Designing a nanobody against a Bacteroidota MarR family transcriptional regulator

This site on a MarR family transcriptional regulator from Bacteroidota poses a mixed chemical problem. A loop presents neighboring tyrosine and phenylalanine rings amid aliphatic patches, lysines and acidic residues, so a binder has to cover greasy surface without stranding the nearby charges away from water.

Target: MSEEEFDVMDELYFVQSFDYLKETLELGTKEILTALDSLYKQGLIKCLTAPDEECFYTVNVLEEGEKLFFLATKKGLMAHNTI

Starting nanobody: EVQLVESGGGLVQPGRSLTLSCAASGFTIIDSLMGWYRQAPGKQRELVAAILDGIIHYADSVKGRFTISRDNAKNSIYLQMNSLRPEDTALYYCAANTEDEGIKQYWGQGTQVTVSS

The predicted pose of the binder on its target:
């Protein structure tokens, strides 16, 4: 897990919007989207269209991520806490 | 109906301690991600601590001073806050994430902690 991915996971214990991540992390938009895309492909996060509406389709995080919400999976939290 | 009710806030002097409690009803906390957030005036709400099974996480600003714990029999979580500082002044919220019937997040109404001389 990269440093950027680790920092993103710190913020995803509960559902958070992309805007929250942008305001909270000292990272640019592309860096955040790249980390989110990698985490999503590894099954470490979920994508949501609203705080209580998980996406039931495969999301292109690089293209759609700025409009979405995110939540760590249990697998993601376990990976985050092994370091 | 799910409810989270915080208690234990108050006005304390720097260096003192407080214990916050959050009683949950309408679900069993044992398999839920539980946590504490805080929000100071004019600032974004921030995660303070979270607990899920054997996983415990703290914000860097509170590590070594705050301890989250869970009592499944009382369906409650706690936040022990030691060595309180003025910058810990905030409204503290209990939060839960349940996934039994889809992802749902619940928030309490908050309990005020004020650390001041």
């Amino acid at each position: 897990m990269s440093e950027e991915e680790f920092d993103v996971m710190d913020e995803l214990y509960f559902v958070q919007s992309f805007d929250y991540l942008k305001e909270t992390l000292e990272l640019g938009t592309k860096e955040i989207l790249t980390a989110l895309d990698s985490l999503y492909k590894q099954g470490l996060i979920k994508c949501l269209t609203a705080p209580d509406e998980e996406c039931f389709y495969t999301v292109n995080v690089l293209e759609e991520g700025e409009k979405l919400f995110f939540l760590a999976t249990k697998k993601g939290l376990m990976a985050h806490n092994t370091i | 109906e799910v409810q989270l009710v915080e208690s234990g806030g108050g006005l304390v002097q720097p260096g003192r301690s407080l214990t916050l409690s959050c009683a949950a009803s309408g679900f069993t906390i044992i398999d839920s991600l539980m946590g504490w957030y805080r929000q100071a005036p004019g600032k974004q709400r921030e995660l303070v601590a979270a607990i899920l099974d054997g996983i415990i996480h703290y914000a860097d600003s509170v590590k070594g001073r705050f301890t989250i714990s869970r009592d499944n029999a009382k369906n409650s979580i706690y936040l022990q806050m030691n060595s309180l500082r003025p910058e810990d002044t905030a409204l503290y919220y209990c939060a839960a994430n349940t996934e039994d019937e889809g992802i749902k997040q619940y928030w309490g109404q908050g309990t005020q902690v004020t650390v001041s001389s």

Numbering runs sequentially along each chain rather than following an antibody scheme. Nothing here is measured in a lab: every structure and every effect is a computed prediction.

Initially, binder L33, Y37, L47, A50, H57, A95, N97 and Q105 gather around the target's Y13 and F14 loop. To either side, binder I55 meets a helix and I103 lies against strand residues. Each variant is compared with the parent, meaning the best design so far.

1. Should the binder carry L52Y and H57F, its predicted affinity will fall. In CDR2, L52 only grazes target K74 and L77, whereas the tyrosine rests against both. Either ring at 57 contacts target Y13. Elsewhere, binder E99 loses its salt bridge to target K46, which may outweigh the added packing. The starting design stays the parent.

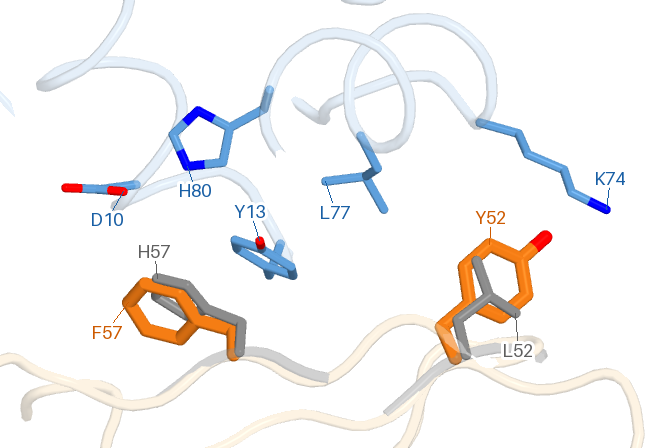
L52Y and H57F near target Y13, K74 and L77, with old side chains gray, new ones orange and target residues blue. Only one of the repeated predictions is pictured each time, with dashes for its possible hydrogen bonds; only those that persist from model to model count as bonds in the text.

2. Were the binder to take on L33T and G54E, the result would be a large improvement in predicted binding. In CDR1, L33 touches target Y13 and F14, while the smaller threonine touches only F14. Binder position 54, in CDR2, has no stable contact either way, and binder Q44 lets go of target E23. Threonine may fit more comfortably beside the rings, but the contacts do not explain the gain or show which mutation earns it. Both carry forward.

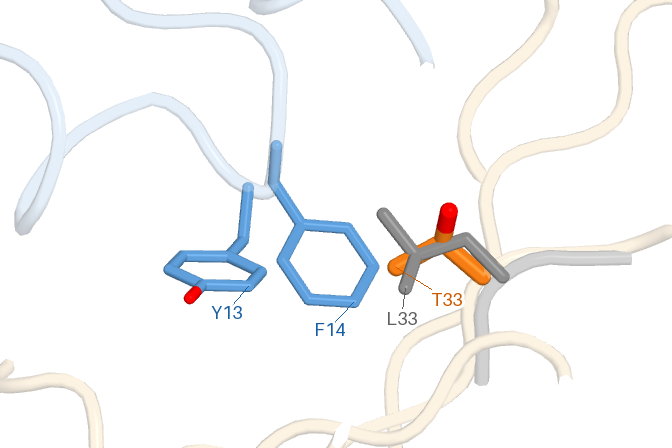
L33T beside target Y13 and F14.

3. Put simply, T33H with A50V is predicted to make this binder stick much less tightly. H33 trades contact with target F14 for L71 and hydrogen bonds to the backbone of target Y13 and A72. In CDR2, V50 adds target F14 to alanine's Y13 contact. Despite further new contacts, binder Q44 loses target Y20 and T24, and binder K104 its salt bridge to target D52. Extra bulk in the center may shift the binder away from these outer partners.

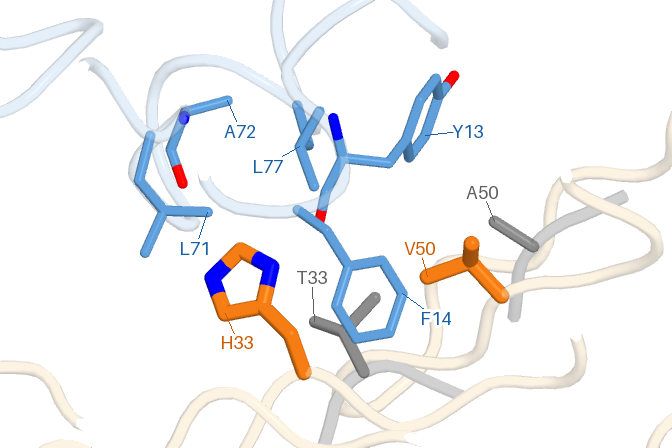
T33H and A50V with target Y13, F14, L71 and A72.

4. D53K with Q105V seems to diminish modelled affinity sharply. In the parent, CDR2's D53 pairs with target K74, while CDR3's Q105 lies against target F14 and V15 and hydrogen bonds to the V15 backbone. The variant has no reliable pose, so the reasons are inferred: lysine would face a like charge, and valine's side chain cannot hydrogen bond.

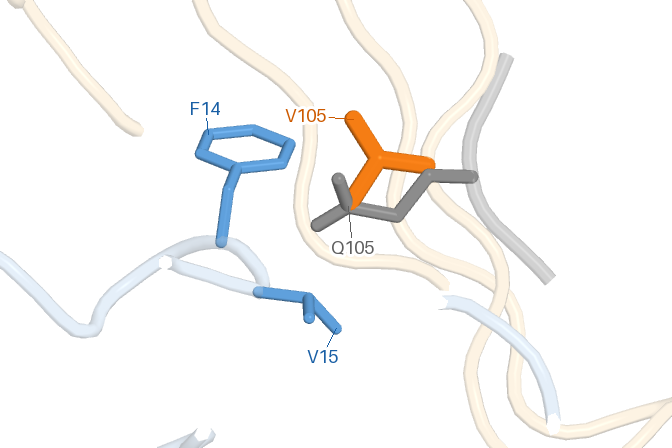
Q105V laid onto the parent's pose, beside target F14 and V15.

5. Should the binder carry I103F and Q105E, both in CDR3, its affinity is expected to fall. F103 keeps isoleucine's contacts with target L48 and L71 but exchanges target E54 for V15. E105 retains glutamine's contacts, including the backbone hydrogen bond. The cost may come from the bulkier ring or from placing a charge against nonpolar surface.

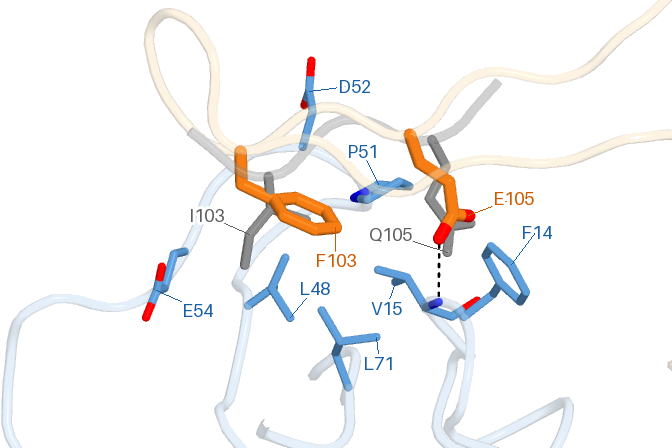
I103F and Q105E among target F14, V15, L48, E54 and L71.

6. Were the binder to take on M34D and G35A in CDR1, the result would be a large loss of predicted binding. Both original residues just brush target F14. A35 now sits against that ring and D34 has no lasting contact, while binder T33 and L47 lose F14 and binder Y37 loses its hydrogen bond to target Q16. The added methyl may displace the ring. Alternatively, since position 34 usually points into a nanobody's core, aspartate may disturb the fold.

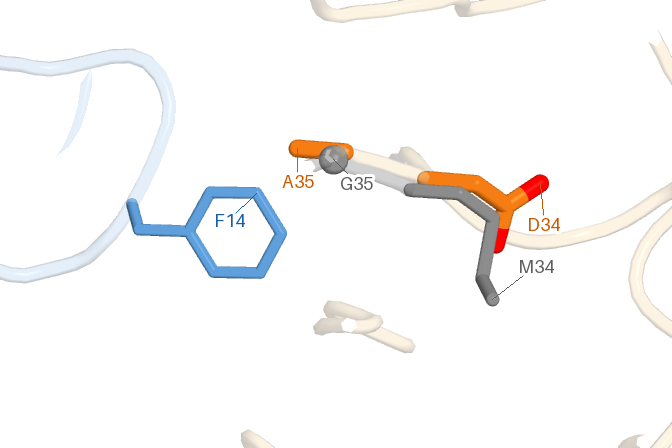
M34D and G35A next to target F14.

7. Put simply, G35M with Q105K makes the modelled binder hold on far less tightly. No dependable pose emerges. Methionine plausibly fills the room that glycine leaves for target F14, and lysine brings a charge to where glutamine meets target F14 and V15. Either could be responsible.

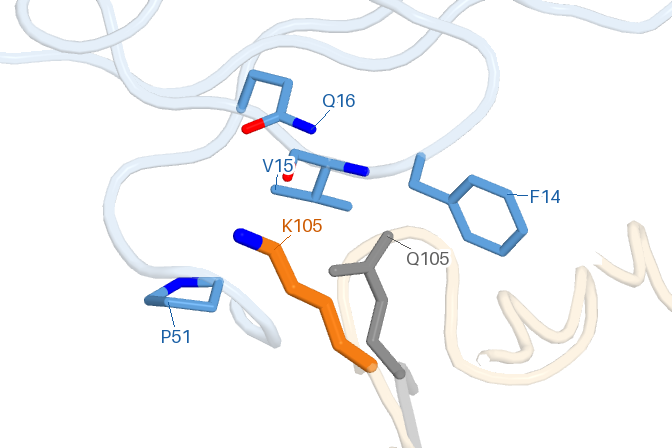
Q105K superimposed on the parent's pose, near target F14, V15, Q16 and P51.

8. G35R with I55P seems to diminish predicted affinity greatly. Again the binder cannot be placed with confidence. Arginine may crowd target F14, while proline constrains the CDR2 backbone and replaces an isoleucine that covers target L77, M78 and N81.

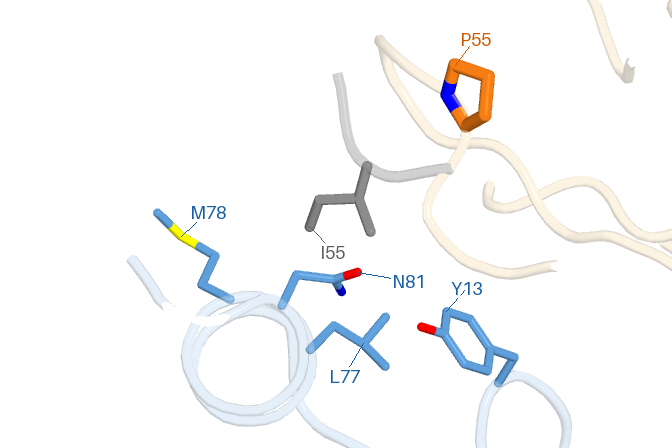
I55P laid onto the parent's pose, by target L77, M78 and N81.

9. Should the binder carry L52Q and N97F, its computed affinity will fall steeply. Q52 keeps only a glancing contact with target L77, where leucine also skims K74. In CDR3, F97 meets target F14 and L71 just as asparagine does, but the salt bridge from binder K104 to target D52 disappears. The ring may nudge CDR3 out of place, although L52Q could matter as much.

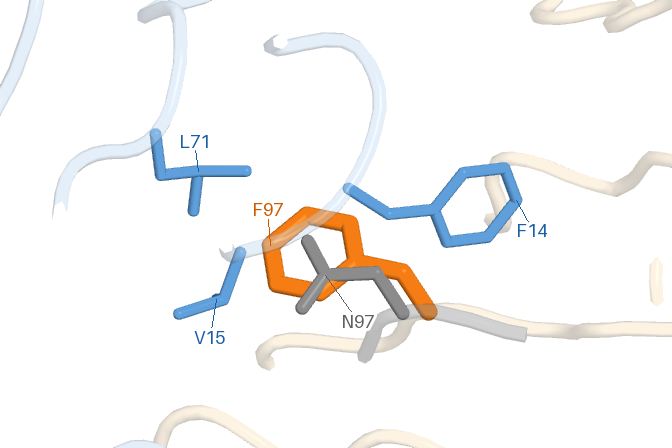
N97F with target F14, V15 and L71.

10. Were the binder to take on N97Y and E99D, the expected result would be a loss of binding. Y97 still contacts target F14 and L71, and D99, further along CDR3, still pairs with target K46. The unchanged partners leave the loss unexplained, though a larger ring or a shorter acid could strain the fit.

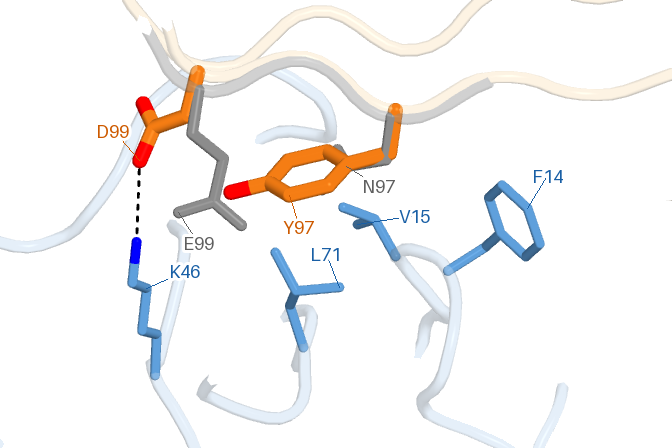
N97Y and E99D near target F14, K46 and L71.

11. Put simply, N97Q with Q105E is predicted to loosen the binder's grip. Q97 keeps target F14 and L71, and E105 keeps target F14, V15 and the backbone hydrogen bond. Q105E also appears in variant 5, which casts suspicion on its charge, but neither variant tests it alone.

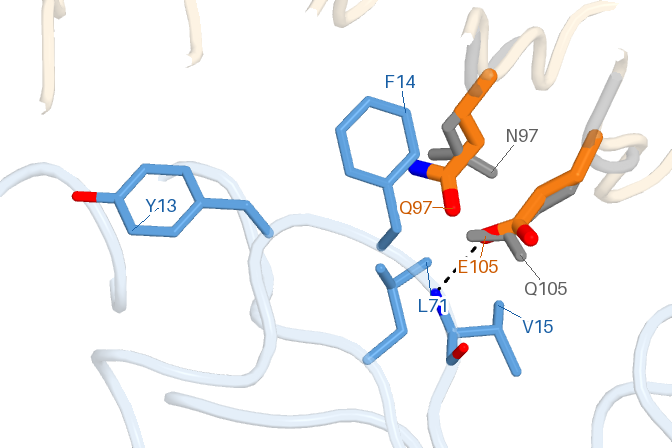
N97Q and Q105E beside target F14, V15 and L71.

12. T33V with I103H seems to diminish computed affinity. Valine touches target Y13 as well as F14, as the original leucine does. H103 keeps target L71 and gains a hydrogen bond to K46, but gives up target L48 and E54, while binder K104 loses target D52. The new polar bond may be poor compensation for isoleucine's packing.

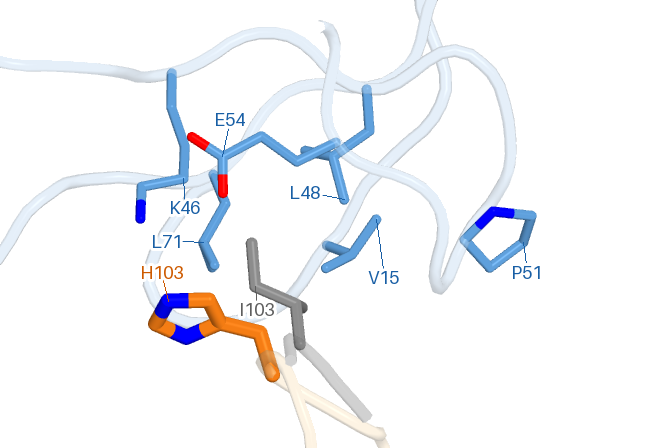
I103H among target K46, L48, E54 and L71.

13. Should the binder carry N97L and D100S, its predicted affinity will rise. L97 has the same partners as asparagine, target F14 and L71, but a nonpolar side chain of similar size probably suits them better. CDR3 position 100 makes no persistent contact before or after, though removing its charge could help near an acidic target. Both mutations join L33T and G54E in the new parent.

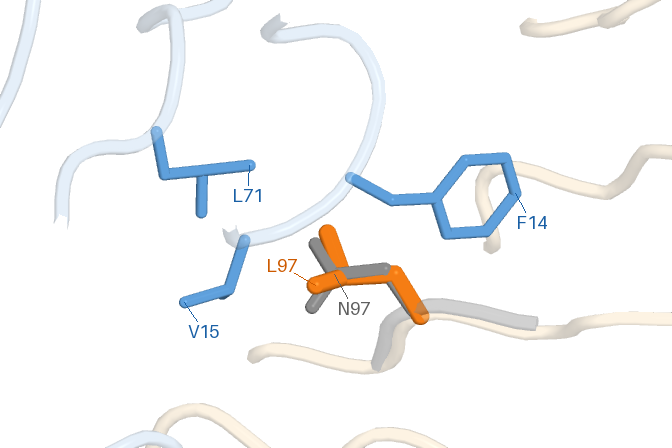
N97L with target F14, V15 and L71.

14. Were the binder to take on L52Q and Q105H, the result would be a large drop in modelled binding. Position 52 still skims target K74 and L77, and H105 reproduces glutamine's packing on target F14 and V15 and its backbone bond, so the contacts offer no explanation. L52Q is shared with variant 9, another large loss, which makes it a suspect.

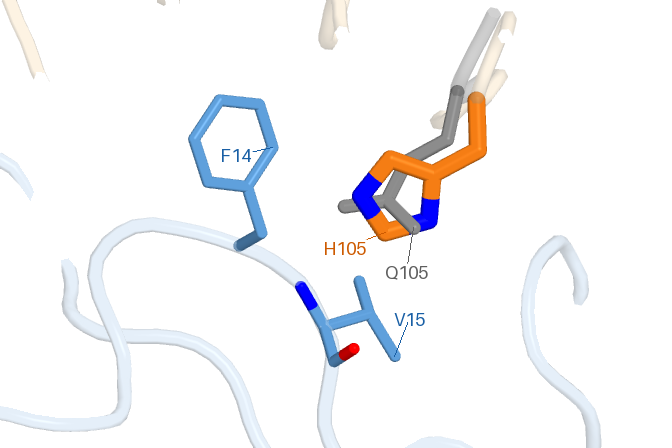
Q105H next to target F14 and V15.

15. Put simply, L97Q with S100D is expected to make this binder stick less tightly. Q97 keeps target F14 and L71 and adds a hydrogen bond to the V15 backbone, while the restored D100 finds no steady partner. However, binder Q105 stops packing against target F14 and V15, and binder I103 loses target E54. The new bond may come at the price of neighboring CDR3 packing.

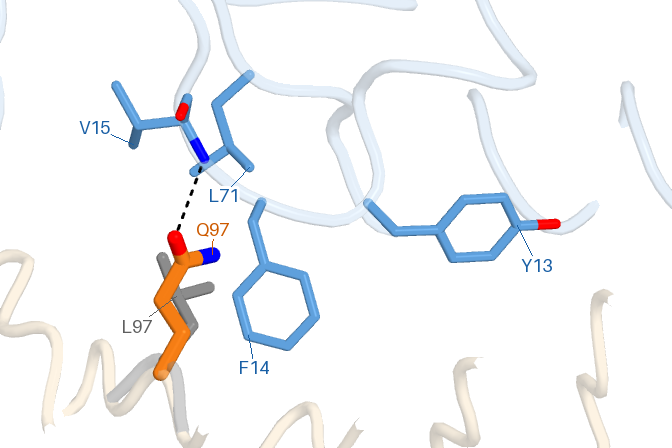
L97Q near target Y13, F14, V15 and L71.

16. T33L with E99L seems to diminish predicted affinity severely. The restored L33 touches target Y13 again alongside F14, L99 cannot form glutamate's salt bridge to target K46, and binder H57 loses target D10. Both the missing charge pair and renewed bulk at 33 are plausible causes. The parent stays.

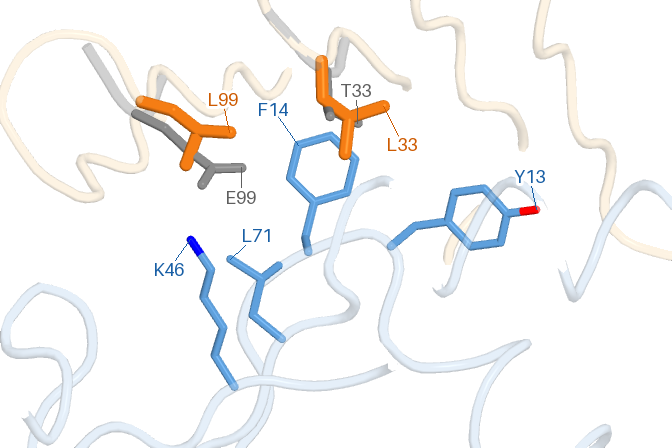
T33L and E99L with target Y13, F14, K46 and L71.

The best design overall is variant 13, carrying L33T, G54E, N97L and D100S. Its predicted binding is far better than the starting nanobody's, although confidence in the modelled interface is only moderate.

Final nanobody: EVQLVESGGGLVQPGRSLTLSCAASGFTIIDSTMGWYRQAPGKQRELVAAILDEIIHYADSVKGRFTISRDNAKNSIYLQMNSLRPEDTALYYCAALTESEGIKQYWGQGTQVTVSS

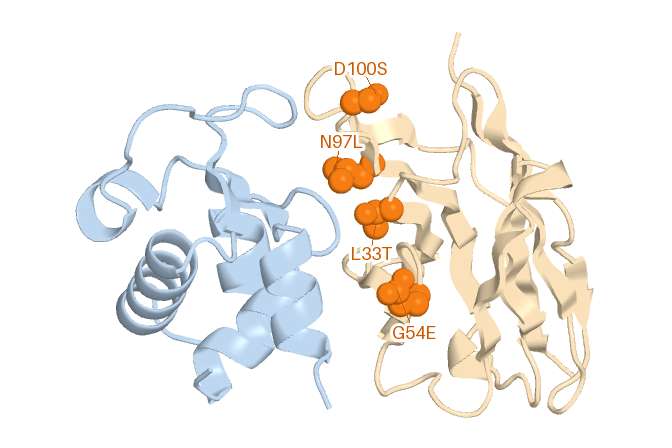
The whole final complex, with the target pale blue, the binder pale orange and side chains that differ from the start as orange spheres.

The predictions favor a binder that surrounds target Y13 and F14 without crowding them. Binder Y37, L47, A50, H57 and A95 line this region, and the best combination adds a small threonine at 33, glycine at 35, a medium nonpolar leucine at 97 and a neutral glutamine at 105 that bonds to the target V15 backbone. Around that center, they favor aliphatic packing from binder I55 on target L77 and M78 and from binder I103 on target L48 and L71, with leucine kept at 52. Acidic binder residues D53 and E99 pair with target K74 and K46, while framework Q44 and R45 hold the edge at target Y20 and T24.

Because the mutations come in pairs, preferences at single positions remain inferences. With that caveat, the predictions argue against a charge at binder position 34, added bulk at 33, 35 or 50, aromatic rings at 97 or 103, proline at 55, replacing L52 or Q105, and removing the acids that face the target's lysines. Several variants gain a contact yet fare worse, so weigh each new contact against what the rest of the interface gives up.